# Mutating a nanobody against a DUF1330 domain-containing protein

The target was a DUF1330 domain-containing protein from a Burkholderiaceae bacterium.

Target sequence: MPAYLVGTIRITDDSRWQQYVKRVGATFTAQGGKVLFRAVSAAQLNGQAHGDRIVVAEFADLQALKRWHDSAEYQELIALREAGADVVLTAYET

Starting nanobody, numbered sequentially along the chain: QVQLVESGGGLVQVGGSLRLSCVVSGSVSITYSMGWYRQAPGKRREMVADILRDGDLLYAGSVKGRFTISRDNAKKTSYLQMNNVKPEDTGVYYCRLVYGKVYWGQGTQVTVSS

Backbone model:
């Protein structure tokens, strides 16, 4: 069953965030993940969003998503991610 | 076995200074991502400072200008110099190494008192 990573993002340092974005793609590919899309908030229709940007990535299953998150390649980027943005990452199953 | 052991934690007054050390043992190199994270009660663990594989230094915005991370590769030791500490710096400080996988220390308590 496919699993989906949904990230909500509030950028705090654009230069560091771009460095993270440039490097994170390879970590998805290495673990069979695929970014479906990235988007910027256009309107707040109800409630309060965490950030103004989102990313959605697809993995074959939850195990693959967790393997990506726990990989050394991704884990090396977490400090850069945190220096660049306030990020919430959530794994969803179908 | 790889072990990370923090030391230097304790009680420090607001505006004071404290130096944390993390000694790494085992068959690993600390020239990869090596850093410090902290966790306050009821909050998630957050990055404080890190030295990336390419040598770049990263700091959380809340500690920039007050904290300095460094390492001594020959001693396999990372240091976090904490200056001008604030009450919000209170928490358990963990050193973290990424070398093939993630290694964490056991943590050292830092308590900032008025």

All structures and outcomes described here are computed predictions that have not been verified by experiment.

## Round 1: V to I at position 28, L to I at 57, L to A at 58

What these mutations did was sharply reduce predicted binding relative to the parent, the best design so far. The binder's L58, in CDR2, had rested against target R16, A79, L80 and A83. Binder L57 had only grazed target R16, and binder V28 had no steady contact. The variant could not be placed confidently. Trimming the well-packed leucine was the obvious suspect, although three simultaneous changes left the cause open.

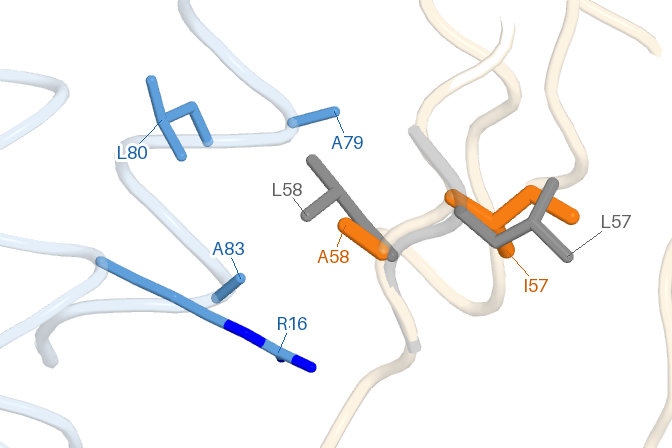
L to A at 58 and L to I at 57, overlaid on the parent's pose, with old side chains gray, new ones orange, and target R16, A79, L80 and A83 blue. Dashes in these pictures mark polar contacts in a single prediction; some don't hold up in repeat predictions, and the text doesn't count them.

## Round 2: L to A at position 58

Compared with the parent, the binder carrying this mutation alone showed a large loss of predicted affinity. Again no reliable pose emerged. Alanine's single methyl group cannot cover the surface that leucine does, so the starting design probably depended on this packing against target A79, L80 and A83.

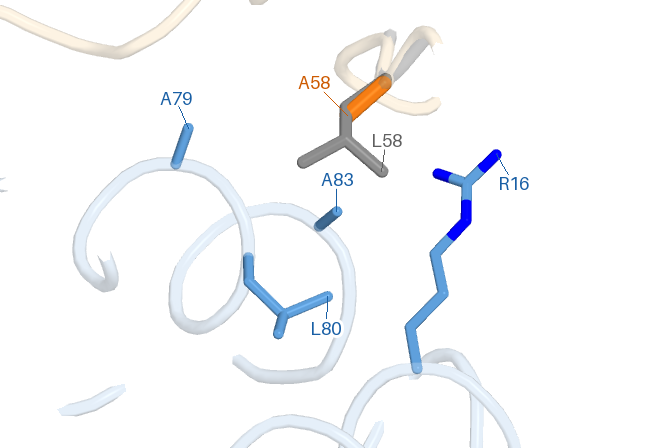
L to A at 58, overlaid on the parent's pose beside target R16, A79, L80 and A83.

## Round 3: L to Q at position 58, V to H at 98, K to L at 101

This variant's affinity was estimated to be far lower than the parent's, and its placement was uncertain. In CDR3, binder V98 had packed against target A72, Q75 and E76, while binder K101 had brushed target A72. Making both 58 and 98 more polar may have spoiled two packing sites at once.

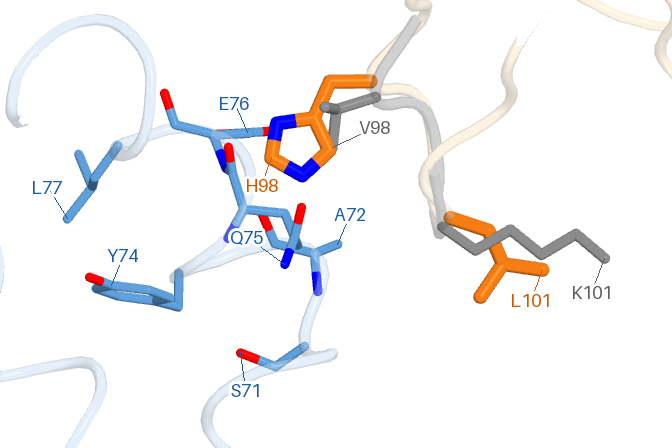
V to H at 98 and K to L at 101, overlaid on the parent's pose near target A72, Q75 and E76.

## Round 4: S to N at position 33

The effect of this CDR1 mutation was to reduce predicted binding. Both serine and asparagine lay against target E76, so the larger amide gained no new partner, and the contacts did not explain the loss.

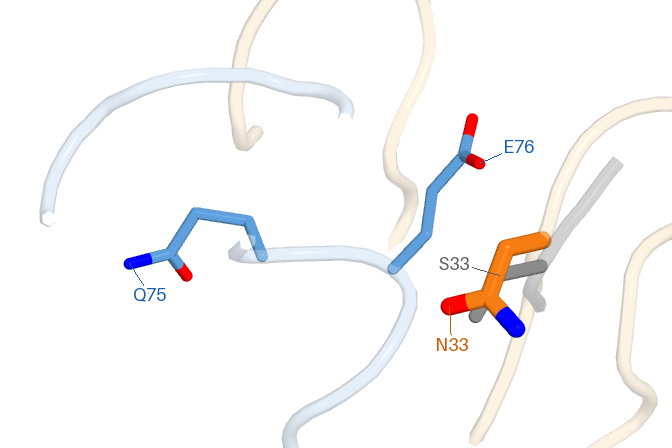
S to N at 33, beside target Q75 and E76.

## Round 5: I to R at position 30, L to I at 57, L to A at 58

Relative to the parent, the binder carrying these mutations showed a gain in predicted affinity, and it became the new parent. Binder A58 kept only target A79 of leucine's former partners. However, binder I57 made a backbone hydrogen bond with target R16, which the old residue had merely grazed, and binder L52 now packed against target L80. Binder M47 lost its backbone hydrogen bond to target E82.

CDR2 seemed to have settled differently, with L52 taking over part of the hydrophobic patch. Yet round 1 had included the same mutations at 57 and 58. The two variants differed only at 28 and 30, and position 30 had no steady contact as either isoleucine or arginine, so the contacts left the difference unexplained. A mutation that was costly alone could still belong to a favorable combination.

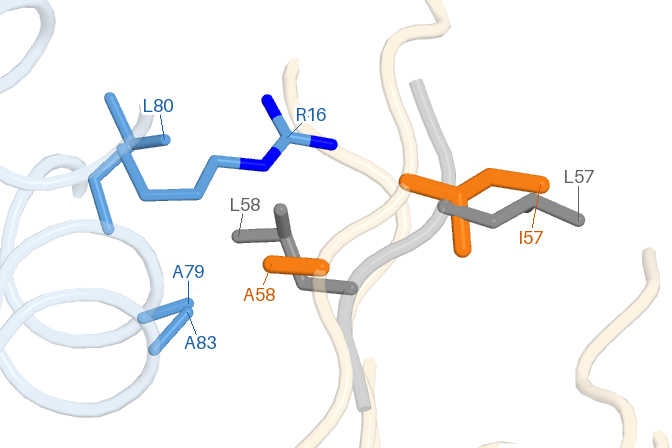
L to A at 58 and L to I at 57, beside target R16, A79, L80 and A83.

## Round 6: D to Y at position 54

The tyrosine variant's affinity was estimated to be far below the new parent's. Binder D54 had formed a salt bridge with target R23, and the variant had no dependable pose. A bulky, neutral ring cannot replace a negative charge, which probably contributed.

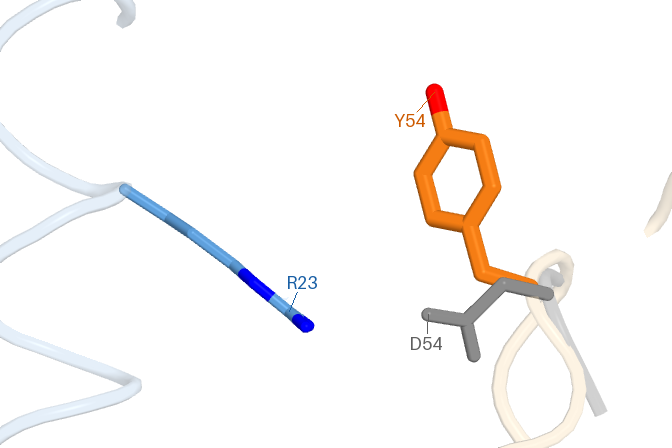
D to Y at 54, overlaid on the parent's pose beside target R23.

## Round 7: D to S at position 50, L to F at 52, D to Q at 56

Together, these mutations greatly weakened predicted binding. Binder D50 had packed against target A79 and binder L52 against target L80, while binder D56 had formed a salt bridge with target R16. No convincing complex was found. Removing two negative charges plausibly suited this arginine-bearing site poorly, but the larger ring at 52 could also have been responsible.

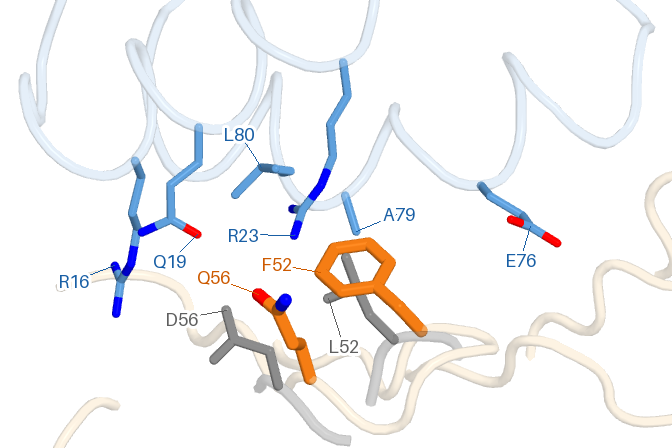
L to F at 52 and D to Q at 56, near target R16, R23, A79 and L80.

## Round 8: D to Q at position 50, D to W at 56, V to T at 102

Against the parent, this binder showed a steep loss of predicted affinity, with no trustworthy pose. Tryptophan could not keep the salt bridge to target R16. The other mutations lengthened the side chain facing target A79 and added polarity against target Q75. Any of them might have contributed.

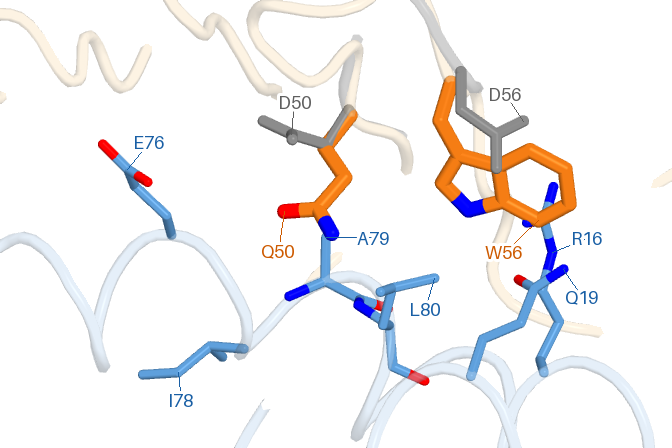
D to W at 56 and D to Q at 50, overlaid on the parent's pose near target R16 and A79.

## Round 9: L to Q at position 52, D to W at 56, K to W at 101

Estimated affinity was far lower for this variant than for the parent, and its position on the target was unresolved. It gave up both the leucine against target L80 and the charge paired with target R16. Those seemed likelier causes than losing binder K101's slight contact with target A72, though tryptophan's bulk there could not be excluded.

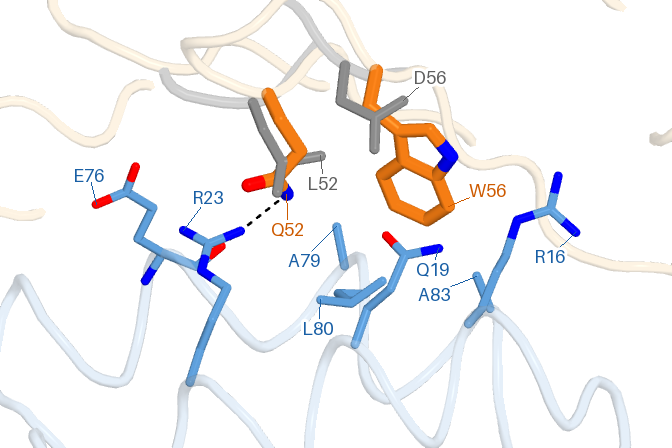
D to W at 56 and L to Q at 52, near target R16, R23 and L80.

## Round 10: L to F at position 52

What phenylalanine did by itself was cut predicted binding severely. The nanobody adopted a different pose, with F52 against target Q63, K66 and R67 instead of L80. The rigid ring probably fitted poorly where leucine had sat, despite being hydrophobic too. This mutation alone could therefore have accounted for round 7.

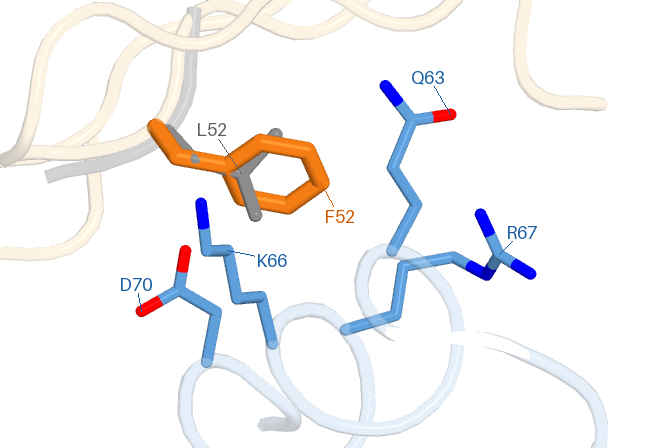
L to F at 52, with the parent overlaid on the variant's pose beside target Q63, K66, R67 and D70.

## Round 11: V to I at position 28, V to I at 98, G to L at 100

Compared with the parent, this binder lost much of its predicted affinity. Binder I98 kept target Q75 and E76 but lost A72, which binder V102 picked up. Binder G100 had skimmed target A72, whereas neither L100 nor I28 touched the target steadily. Binder R96 also lost a hydrogen bond to target Q75, and binder M47 lost its packing against target A83. Added bulk in CDR3 may have nudged the wider interface out of alignment.

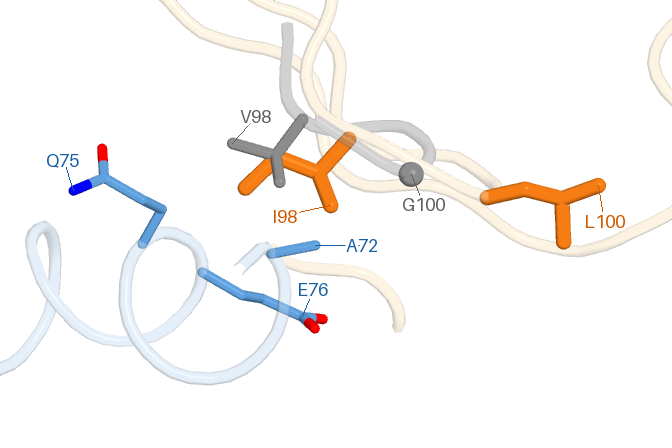
V to I at 98 and G to L at 100, beside target A72, Q75 and E76.

## Round 12: V to T at position 102

The threonine variant's affinity was estimated to be much lower than the parent's. Valine had packed against target Q75, but threonine hardly reached it. The two have nearly the same shape, with a hydroxyl replacing a methyl, which suggested that a nonpolar surface mattered here, even against a polar residue.

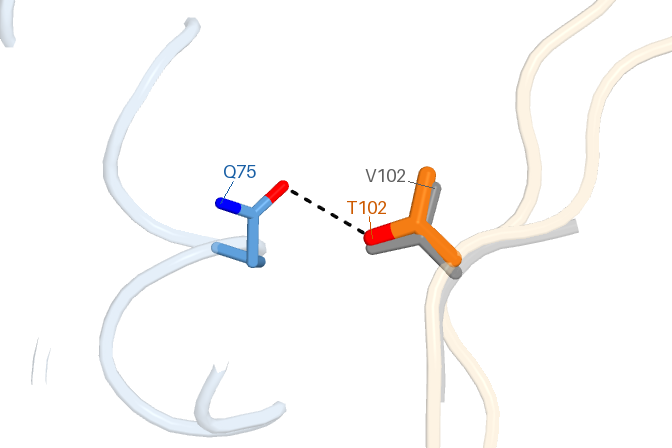
V to T at 102, beside target Q75.

## Round 13: D to H at position 54

This mutation strongly reduced predicted binding and left the pose uncertain. Like tyrosine, histidine put a ring with no negative charge in place of the aspartate paired with target R23, again pointing to the value of that salt bridge.

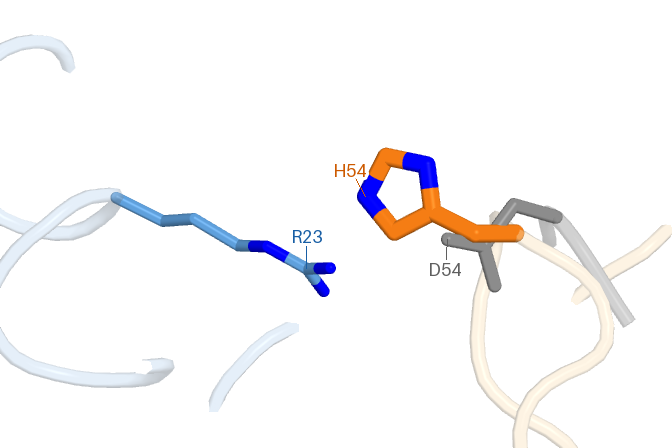
D to H at 54, overlaid on the parent's pose beside target R23.

## Round 14: D to P at position 54, A to I at 58, Y to L at 59

Next to the parent, this binder showed a large drop in predicted affinity. Binder I58 reached target R16 as well as A79, but proline lost the salt bridge to target R23, and binder L59 lacked tyrosine's faint contact with target A83. Elsewhere, binder R53 stopped packing against target E76, and binder K64 lost its salt bridge to target D13. Any benefit from extra packing at 58 was apparently outweighed, perhaps partly because proline constrained the loop.

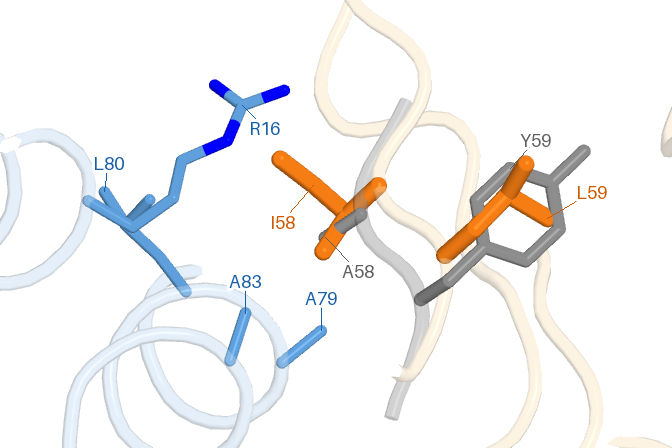
A to I at 58 and Y to L at 59, beside target R16, A79, L80 and A83.

## Round 15: D to R at position 56, R to E at 96, V to I at 98

This variant's computed affinity fell far below the parent's, and it could not be positioned reliably. Arginine at 56 would have faced a like charge in target R16. Binder R96 had hydrogen-bonded to target Q75, including its backbone, and glutamate cannot donate hydrogen bonds as arginine does. Both charge reversals were plausible causes, as was the added bulk at 98.

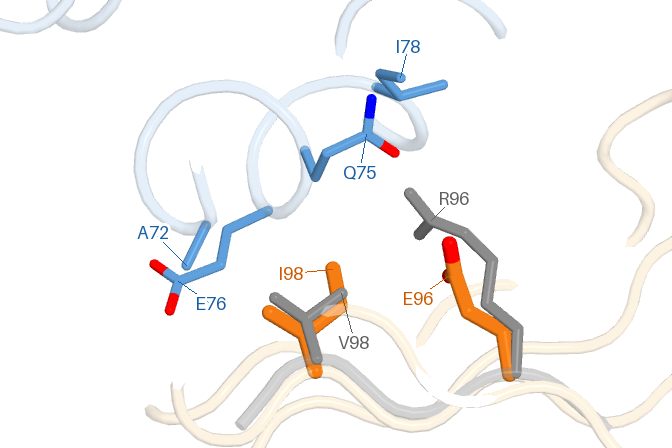
V to I at 98 and R to E at 96, overlaid on the parent's pose near target A72, Q75 and E76.

## Round 16: L to W at position 52, R to W at 96, V to L at 102

The combined effect was to lower predicted binding drastically, with no credible pose. Bulkier side chains replaced the residue against target L80 and two against target Q75. Crowding, together with the loss of arginine's hydrogen bonds, was a reasonable explanation.

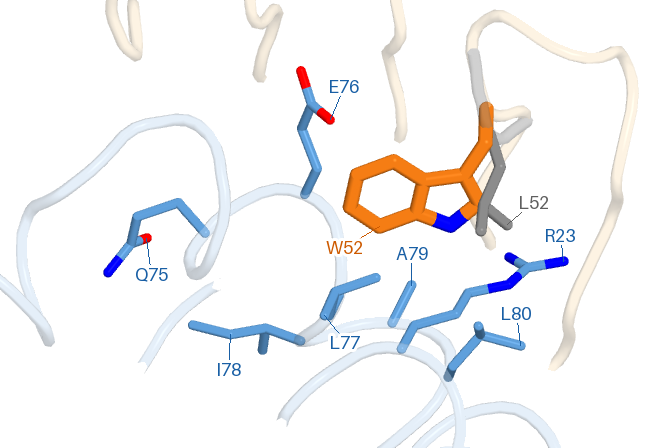
L to W at 52, overlaid on the parent's pose near target R23, E76 and L80.

## Round 17: L to I at position 52, R to N at 96, V to R at 98

In comparison with the parent, this binder showed a loss of predicted affinity. Its pose changed, taking binder I52 from target L80 to K66, R67 and D70. Binder N96 only grazed target A72, leaving arginine's bonds to Q75 unreplaced. Binder R98 hydrogen-bonded to the backbone of target D70 and lay against S71, A72 and Q75. These new contacts apparently did not repay those surrendered.

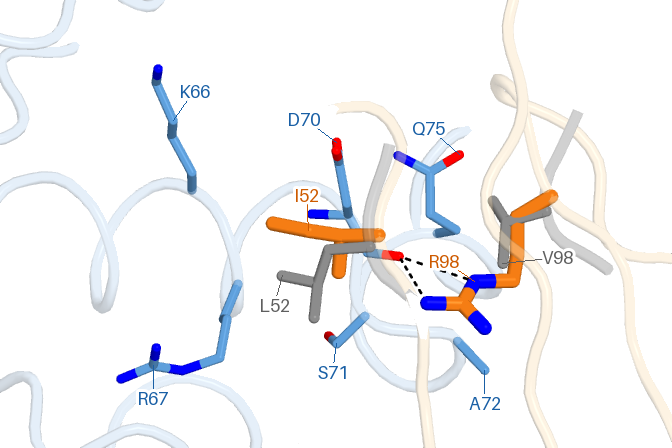
V to R at 98 and L to I at 52, with the parent overlaid on the variant's pose near target K66, R67, D70 and Q75.

## Round 18: G to T at position 100

This variant's affinity was estimated to be higher than the parent's, and the mutation was carried forward. Threonine, like glycine, only brushed target A72. The new contacts appeared in CDR2, where binder L52 added packing against target E76 and binder R53 gained a backbone hydrogen bond with the same residue. Threonine may have steadied CDR3 and helped seat the binder. Leucine here had accompanied a loss in round 11, among other mutations, so simply replacing glycine might not suffice.

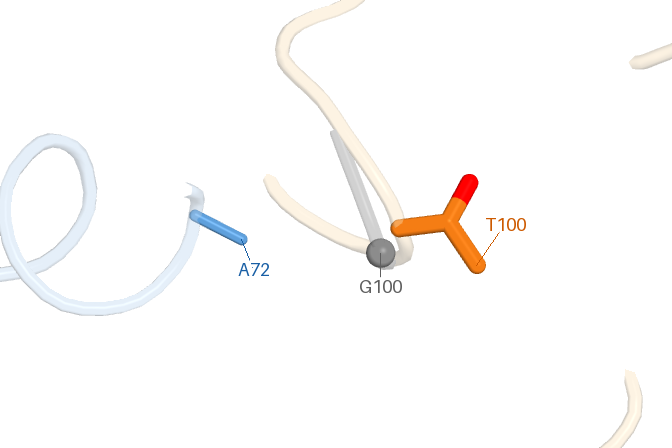
G to T at 100, beside target A72.

## Round 19: L to K at position 52, D to E at 54, R to E at 96

What these mutations did was greatly reduce predicted binding relative to the new parent, leaving no well-defined pose. Lysine brought a charge to where leucine had packed against target E76 and L80, and glutamate at 96 removed the hydrogen-bond donor to target Q75. Glutamate at 54 kept the charge that had paired with target R23, so its longer reach could not be judged amid the other changes.

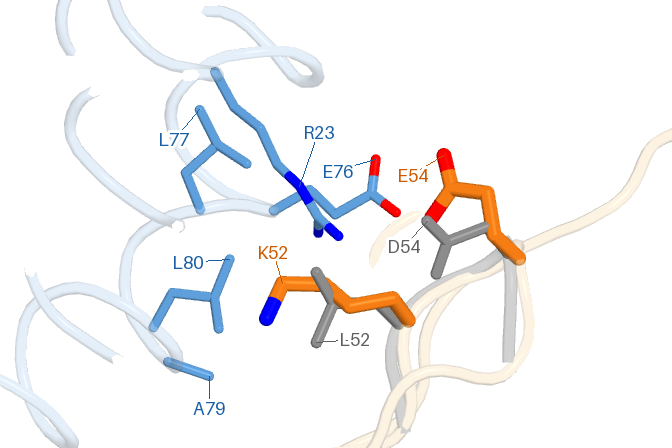
L to K at 52 and D to E at 54, overlaid on the parent's pose near target R23, E76 and L80.

## The resulting design and what the target favors

The best design came from round 18 and was predicted to bind far better than the starting nanobody. It carried I to R at position 30, L to I at 57, L to A at 58 and G to T at 100, and its interface was modelled with confidence.

Final sequence: QVQLVESGGGLVQVGGSLRLSCVVSGSVSRTYSMGWYRQAPGKRREMVADILRDGDIAYAGSVKGRFTISRDNAKKTSYLQMNNVKPEDTGVYYCRLVYTKVYWGQGTQVTVSS

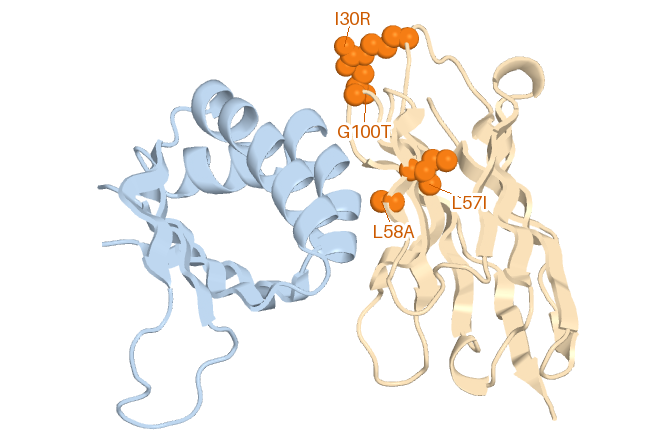
The whole final complex, with the target pale blue, the binder pale orange and side chains that differ from the start as orange spheres.

The predictions favored a binder that covered the target's helical A79, L80 and A83 patch with modestly sized side chains. Binder L52 met target L80 and E76, while binder M47, D50 and A58 gathered around target A79, with M47 also reaching target E82 and A83. Alanine at 58 was favored only in the company of binder R30 and I57, the latter making a backbone hydrogen bond with target R16.

Around that patch, the predictions favored complementary charges: binder D54 against target R23, binder D56 against target R16 and R23, binder R53 against target E76, and binder K64 against target D13. In CDR3, they favored arginine at 96 to hydrogen-bond with target Q75, compact nonpolar valines at 98 and 102 to pack around it, and threonine over glycine at 100.

The clearest things to avoid, each tested alone, were phenylalanine at 52, tyrosine or histidine at 54, threonine at 102, asparagine at 33 and an unaccompanied alanine at 58. Replacing binder D50, D56, R96 or V98 was also disfavored in the predictions, although that evidence came only from combined mutations.